The arginine that follows the glycine-rich loop was the odd one out in this site: a long, charged side chain at the edge of a surface made mostly of alanine, isoleucine, leucine and valine. The surface belongs to KhpA, a small bacterial RNA-binding protein of the KH family, and the binder set against it was a nanobody. Everything said here about structure or binding is a model's prediction; none of it was measured at the bench.

Target sequence, KhpA: MEQLITTIAKAIVDHPDEVKVNREEKKGEIVYTLSVHQDDIGKVIGKQGRIAKAIRTVVYAAASGKSMRVTLKIND

Starting nanobody: EVQLVESGGGLVQPGGSLRLSCAASGRTFIIALMGWFRQAPGQEREFVALINIRSGTADYSDSAKGRFTISRDNAKNTVYLQMNSLKPEDTGVYFCAAIGRGAFAGVYWGQGTQVTVSS

Co-folded model of the target and the binder:
């Protein structure tokens, strides 16, 4: 999962070296936090949140069938 | 905008192989990633494979690793999914997806191509 999120983010941003994904497990939920360079925050969110929604769509489809709920946060 | 057209689906026996194609048209220069998802009857859509168009870096689901290979032909704006050692569990509709960046950012989906693995 972390590698998938990283692969997506690196394809979108101008500073792929600054892409970081953090995983945290809470009471039956896994939270992934995507961090990017400050100049790339707008690119990861996109106009009207369209890129953030696209990333979540792919991540949630990749998590389908898993026993734990998965959430993606974008750390600004 | 980007349009995606899948092809190459069909009926195959267990252990067989299929090669799926997804041709992109329209504003293809915006595409950052392309990939494959599948949906079996009564199931949610699941991730299969994804490729970064510029770098060629690929990522696979656990079920696809070692059996499936995603590749790209940049001259044709086409990605392929080579599926080997197919199992009945691989049965489903395979959707091509593209993730665009910049002003035309978003997720673009194809219509899907049916893959059936059965005796």
């Amino acid at each position: 999962m972390e590698q998938l999120i990283t692969t997506i983010a690196k394809a979108i941003v101008d500073h792929p070296d600054e892409v970081k994904v953090n995983r945290e497990e809470k009471k039956g939920e896994i939270v992934y936090t995507l961090s990017v360079h400050q100049d790339d925050i707008g690119k990861v969110i996109g106009k009207q949140g369209r890129i953030a929604k696209a990333i979540r769509t792919v991540v949630y489809a990749a998590a389908s069938g898993k026993s734990m709920r998965v959430t993606l946060k974008i750390n600004d | 905008e980007v349009q995606l057209v899948e092809s190459g689906g069909g009926l195959v026996q267990p252990g067989g192989s299929l090669r799926l194609s997804c041709a992109a048209s329209g504003r293809t220069f915006i595409i950052a990633l392309m990939g494959w998802f599948r949906q079996a009857p009564g199931q949610e859509r699941e991730f299969v494979a994804l490729i970064n168009i510029r770098s060629g870096t690929a990522d696979y689901s656990d079920s696809a690793k070692g059996r499936f290979t995603i590749s790209r032909d940049n001259a044709k704006n086409t990605v392929y999914l080579q599926m080997n050692s197919l199992k009945p569990e691989d049965t489903g509709v395979y959707f091509c997806a593209a993730i665009g960046r910049g002003a035309f950012a978003g997720v673009y989906w194809g219509q899907g191509t049916q893959v059936t693995v059965s005796s």

Residues are numbered sequentially along each chain, so the nanobody numbers do not follow an antibody scheme.

That arginine is the target's R50. Around it, the modelled site ran over helices carrying L4, T7, I8, A11 and I12 on one side and I51, A54, T57, V58, A61 and A62 on the other, with V13 and S64 in loops. In the starting design, the binder's CDR1 placed A32 and L33 on the target's A11, and L33 also reached T7 and I8. From CDR2, L50 met I8, N52 met A11, and D59 lay against Q3 and L4 while hydrogen-bonding to the backbone of L4. In CDR3, I99 sat on V58, A105 on I51 and V107 on A54. The framework joined in too: F37 contacted V58 and A61, F47 contacted L4 and A62, and E44 hydrogen-bonded to S64.

Trial 1 made the mutation R to I at position 101, in the binder's CDR3. The arginine had only light contact with the target's A11 and I12. The variant came out ahead in the prediction and became the parent. I101 now rested on I51, so a likely reason is that an uncharged, greasy side chain suited this neighbour better than a charged one with little to hold.

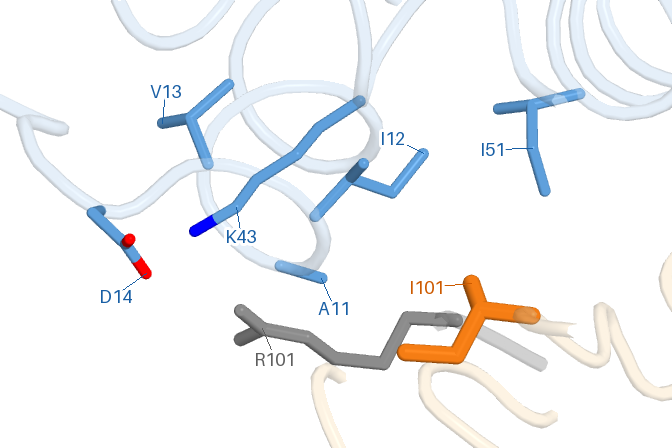
R to I at position 101 of the binder, shown with A11, I12, V13, D14, K43 and I51 of the target. Each close-up shows one of several predicted models, with close polar atoms joined by dashes; the text goes by what most predictions agree on, which may be fewer bonds.

Trial 2 made the mutation I to A at position 101, on the side chain that had just been resting on I51. Predicted affinity was lower, and the parent stayed as it was. A101 only grazed I51. Alanine is also nonpolar, so lost size is the probable cause.

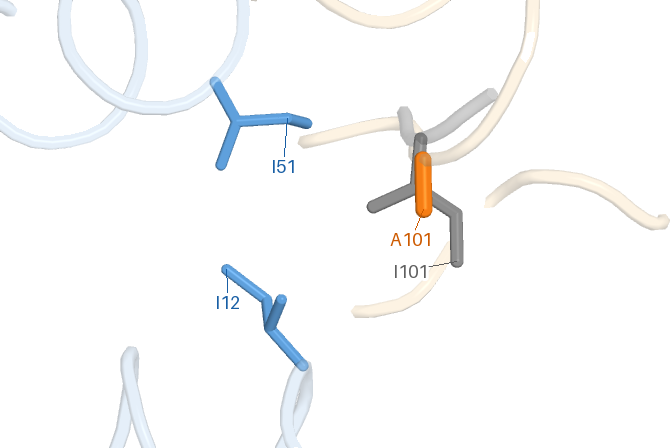
I to A at position 101 of the binder, shown with I12 and I51 of the target.

Trial 3 made the mutation A to S at position 103, further along CDR3, where the alanine had a slight contact with the target's R50. Predicted binding was essentially unchanged, and the parent was kept. S103 had the same slight contact, which fits a position at the margin, where one small side chain could stand in for another.

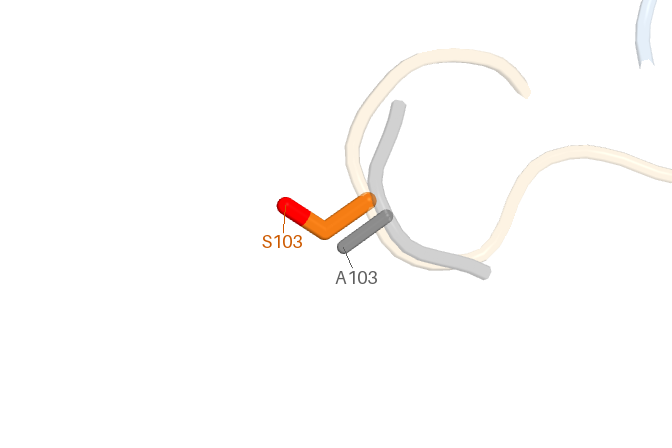
A to S at position 103 of the binder, where no target residue is close enough to be drawn.

Trial 4 returned to position 101 with I to L, again replacing the side chain that met I51. The variant scored about level with the parent in the prediction and was not carried forward. L101 lay against I12 instead of I51. Both are greasy isoleucines, so either may have offered a similar resting place to a similar side chain.

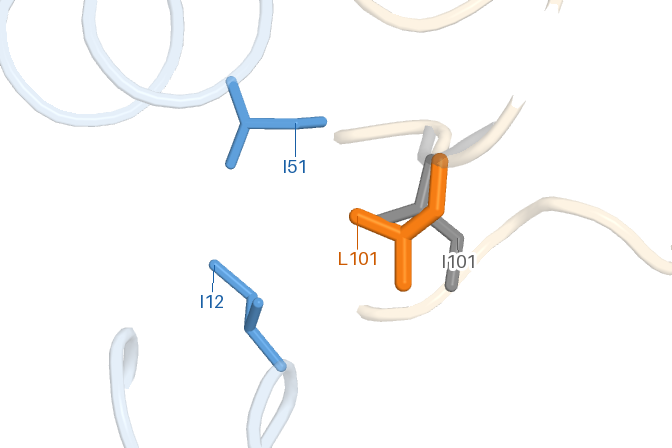
I to L at position 101 of the binder, shown with I12 and I51 of the target.

Trial 5 made the mutation I to R at position 99, at the start of CDR3, where the isoleucine sat on V58 of the target. The variant was predicted to bind far worse, and the parent stood. The model did not settle on a reliable placement, so there were no new contacts to read. The likely trouble was a charged side chain facing a nonpolar patch.

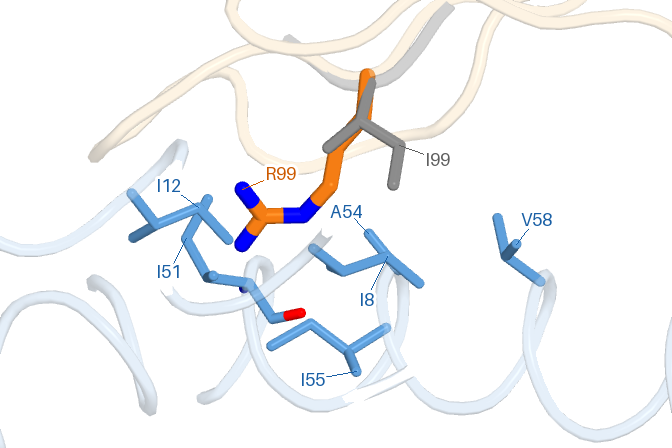
I to R at position 99 of the binder, laid onto the earlier design's pose, with I8, I12, I51, A54, I55 and V58 of the target.

Trial 6 made the mutation L to V at position 50, in CDR2. In the parent, this leucine touched both L4 and I8 of the target. Predicted binding was improved, and the V50 variant became the new parent. V50 kept L4 but lost I8. Elsewhere, the binder's R54 gained a hydrogen bond to the backbone of A11 and I99 added contact with A54, while D59 lost its packing against L4. The smaller side chain may have let the neighbouring loops settle differently, but the contacts do not prove it.

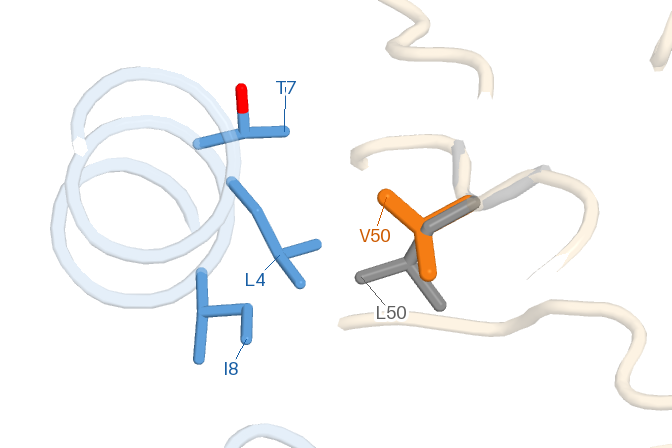
L to V at position 50 of the binder, shown with L4, T7 and I8 of the target.

Trial 7 made the mutation I to W at position 101, where the isoleucine was resting on I51. The variant came out behind in the prediction, so the parent was retained. For all its size, W101 had only passing contact with I12 and I51. The large aromatic ring was probably too bulky to nestle where isoleucine and leucine had each found a partner.

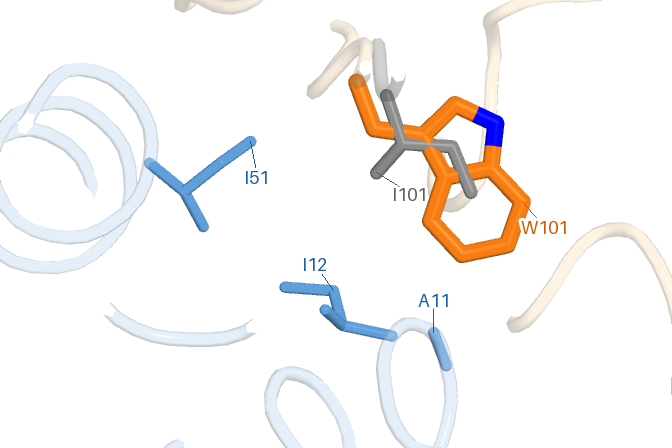
I to W at position 101 of the binder, shown with A11, I12 and I51 of the target.

Trial 8 made the mutation L to R at position 33, in CDR1. The leucine lay across T7, I8 and A11 of the target. Predicted affinity was much lower, and the parent did not change. No dependable pose emerged for the variant. A positive charge among largely nonpolar neighbours, with the target's K10 nearby, is a plausible reason.

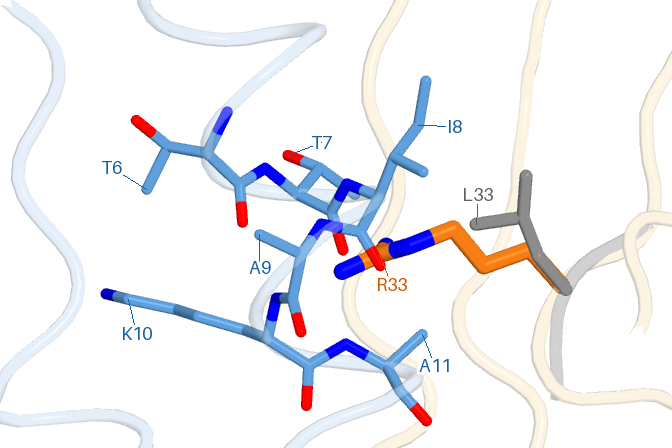
L to R at position 33 of the binder, laid onto the earlier design's pose, with T6, T7, I8, A9, K10 and A11 of the target.

Trial 9 made the mutation L to Y at the same position, 33, replacing the same contacts with T7, I8 and A11. This variant also scored far below the parent in the prediction, and was set aside. Again the model gave no placement it could stand behind. Tyrosine carries no charge, so here the larger ring and its polar hydroxyl are the likelier obstacles.

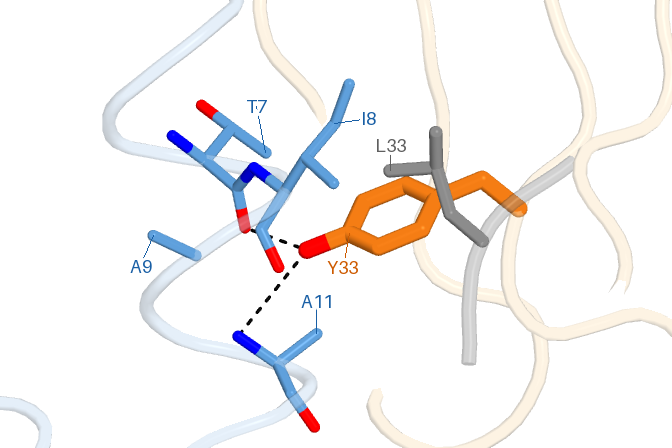
L to Y at position 33 of the binder, shown with T7, I8, A9 and A11 of the target.

Trial 10 made the mutation I to T at position 99, where the isoleucine now touched both A54 and V58. The variant was predicted to bind far worse, and the parent held. Its pose was too uncertain to interpret. Threonine is smaller than isoleucine and has a hydroxyl, so lost greasy surface may explain the drop without any charge being involved.

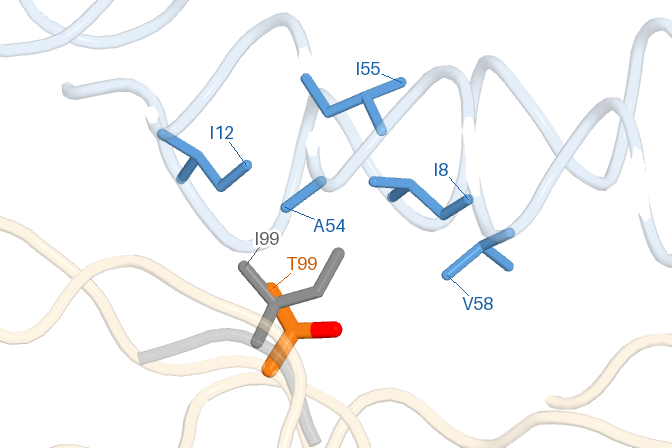
I to T at position 99 of the binder, shown with I8, I12, A54, I55 and V58 of the target.

Trial 11 made the mutation G to D at position 106, late in CDR3, where the glycine lightly touched R50 and A54 of the target. Predicted binding was about the same, and the parent was not replaced. D106 kept only a faint contact with A54 and formed no salt bridge with R50. The binder's D59 gained a hydrogen bond to Q3, but that brought no visible benefit. The added charge seems simply to have gone unused.

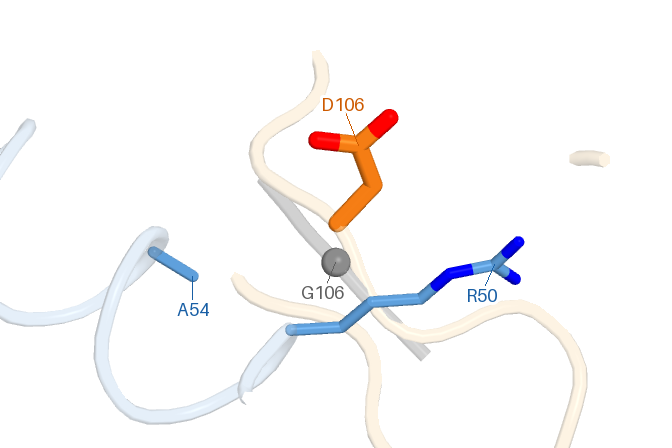
G to D at position 106 of the binder, shown with R50 and A54 of the target.

Trial 12 made the mutation V to M at position 107, near the end of CDR3. The valine sat on A54 and T57 of the target. The variant scored far above the parent in the prediction and took its place. M107 touched the same two residues. The binder's F47 added V58 and A61, and D59 regained its packing on L4. Against that, E44 lost its packing on S64, the backbone of R45 lost a hydrogen bond to S64, and V50 lost L4. Methionine's longer, nonpolar side chain may have filled the site better, though the shifts around it leave the exact source of the gain open.

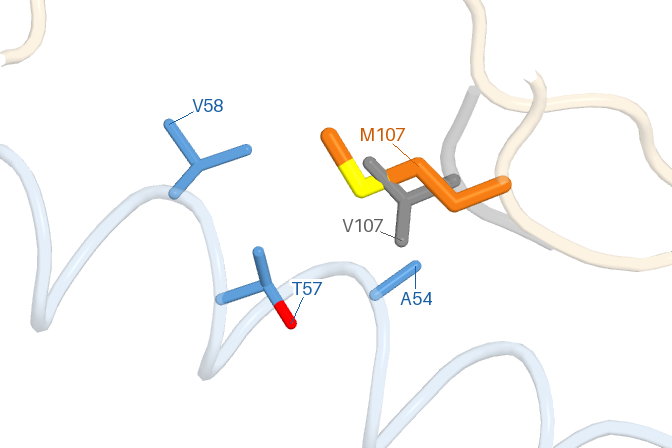
V to M at position 107 of the binder, shown with A54, T57 and V58 of the target.

Trial 13 made the mutation I to R at position 101, restoring the starting residue in the new setting. I101 was now packed on I12 of the target. The variant came out level with the parent in the prediction and was not adopted. R101 still packed on I12, hydrogen-bonded to its backbone and formed a salt bridge with D14. Those polar contacts probably made up for the isoleucine's greasy surface, which the starting arginine, without them, had not managed.

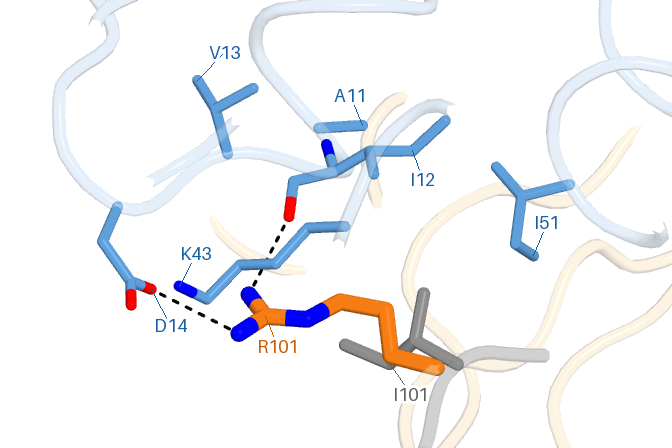
I to R at position 101 of the binder, shown with A11, I12, V13, D14, K43 and I51 of the target.

Trial 14 made the mutation I to L at position 99, where the isoleucine was resting on A54. Predicted binding was reduced, and the parent stayed in place. L99 turned to I12 instead, and the binder's M107 lost its contact with T57. Leucine is as nonpolar as isoleucine and about the same size, so the difference probably lay in shape.

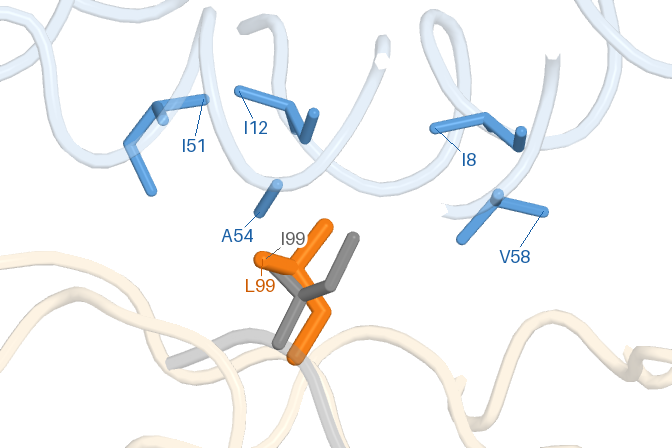
I to L at position 99 of the binder, shown with I8, I12, I51, A54 and V58 of the target.

Trial 15 made the mutation M to T at position 107, replacing the side chain that lay on A54 and T57. The variant was predicted to bind worse than the parent, which was kept. T107 held on to T57 and hydrogen-bonded to the backbone of A54. Nearby, V50 picked up L4, I99 picked up V58 and I101 picked up I51, while F47 lost V58 and A61 and D59 lost its packing on L4. The new hydrogen bond apparently did not repay the loss of a longer, greasier side chain.

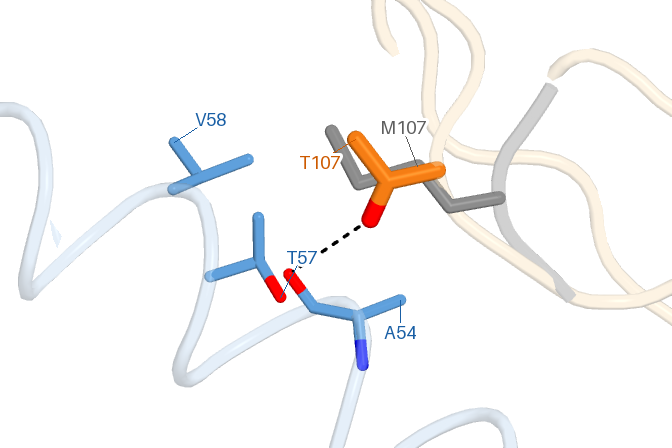
M to T at position 107 of the binder, shown with A54, T57 and V58 of the target.

Trial 16 made the mutation L to S at position 33, where the leucine was in contact with I8 and A11. Predicted affinity was lower, and the parent remained. S33 only brushed A11. A32 gained I12 and V50 gained L4, but these did not make good the difference. Serine is small and polar, a poor substitute for leucine against nonpolar neighbours.

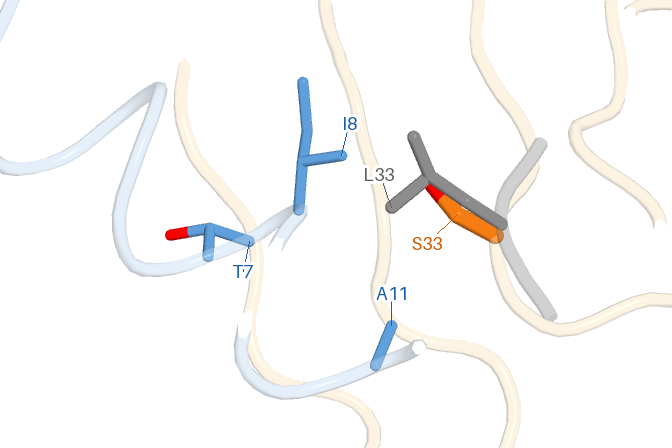
L to S at position 33 of the binder, shown with T7, I8 and A11 of the target.

Trial 17 made the mutation D to M at position 59, at the end of CDR2. The aspartate packed on Q3 and L4 and hydrogen-bonded to the backbone of L4. The variant came out behind in the prediction, and the parent was unchanged. M59 touched Q3, L4 and T7, and A32 gained I12, so contact had, if anything, spread. What disappeared was the hydrogen bond, and its loss is the likeliest reason.

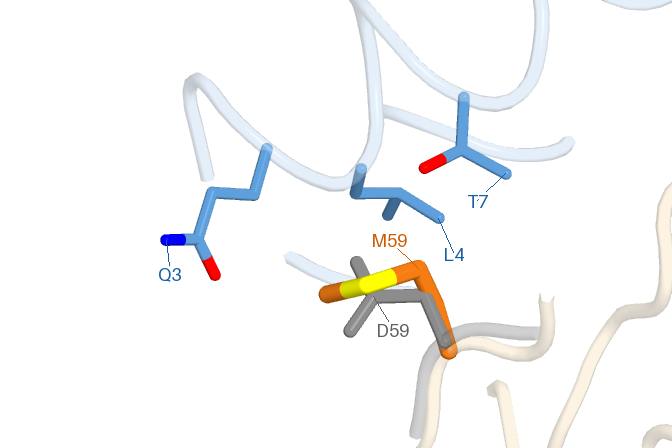
D to M at position 59 of the binder, shown with Q3, L4 and T7 of the target.

Trial 18 made the mutation R to K at position 54, in CDR2, where the arginine had slight contact with K10 and V13 of the target. Predicted binding was no different, and the parent stood. K54 had no lasting contact with the target. Both side chains are positively charged, and a spot beside the target's own lysine probably offered neither much to gain.

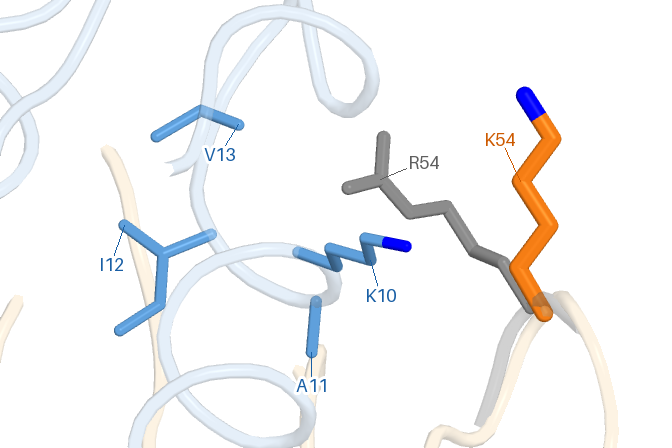
R to K at position 54 of the binder, shown with K10, A11, I12 and V13 of the target.

The overall best was therefore the parent set in trial 12, which carries I101, V50 and M107 and is predicted to bind far better than the starting nanobody.

Best design: EVQLVESGGGLVQPGGSLRLSCAASGRTFIIALMGWFRQAPGQEREFVAVINIRSGTADYSDSAKGRFTISRDNAKNTVYLQMNSLKPEDTGVYFCAAIGIGAFAGMYWGQGTQVTVSS

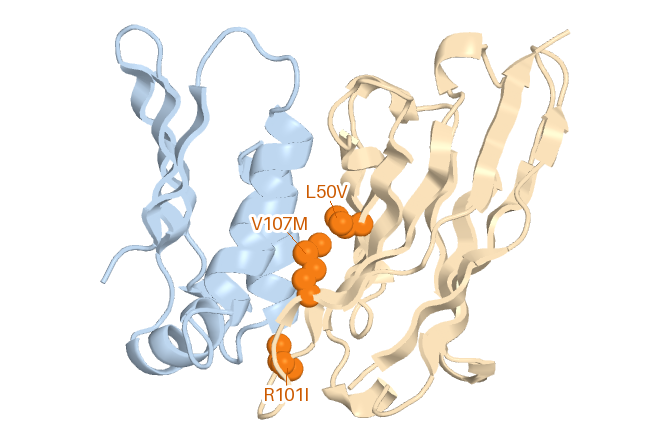
The whole modelled complex, with the target in pale blue, the binder in pale orange and the side chains that differ from the start as orange spheres.

What the predictions favor against this target is a close, greasy fit, pinned at its edges by a few polar contacts. Position 33 wants leucine against I8 and A11: arginine and tyrosine were predicted to be far worse there, and serine worse. Position 99 wants isoleucine beside A54 and V58. Arginine and threonine were heavily penalised, and even leucine fell behind, so shape seems to matter as well as greasiness.

Position 107 wants a long, nonpolar side chain over A54 and T57. Methionine was predicted to be far better than valine and also better than threonine, despite threonine's hydrogen bond. Position 50 favored valine over leucine, although the contacts do not fully say why and nothing else was tried there.

Position 101 is more forgiving. Isoleucine and leucine were matched, alanine was too small and tryptophan fared worse. Arginine trailed isoleucine at the start but equalled it once V50 and M107 were in place, so the advantage of a greasy residue there depends on its surroundings.

At the edge, position 59 wants aspartate, whose hydrogen bond to the backbone of L4 appeared to be worth more than methionine's wider contact. F37, F47 and E44 also line the modelled interface, but they were never varied, so their importance is untested even in prediction. Positions 54, 103 and 106 tolerated the single mutation tried at each and look like poor places to seek large gains. Above all, the predictions advise against putting charge or extra polarity at 33 or 99, and against assuming that a bigger side chain, or one more contact, means tighter binding.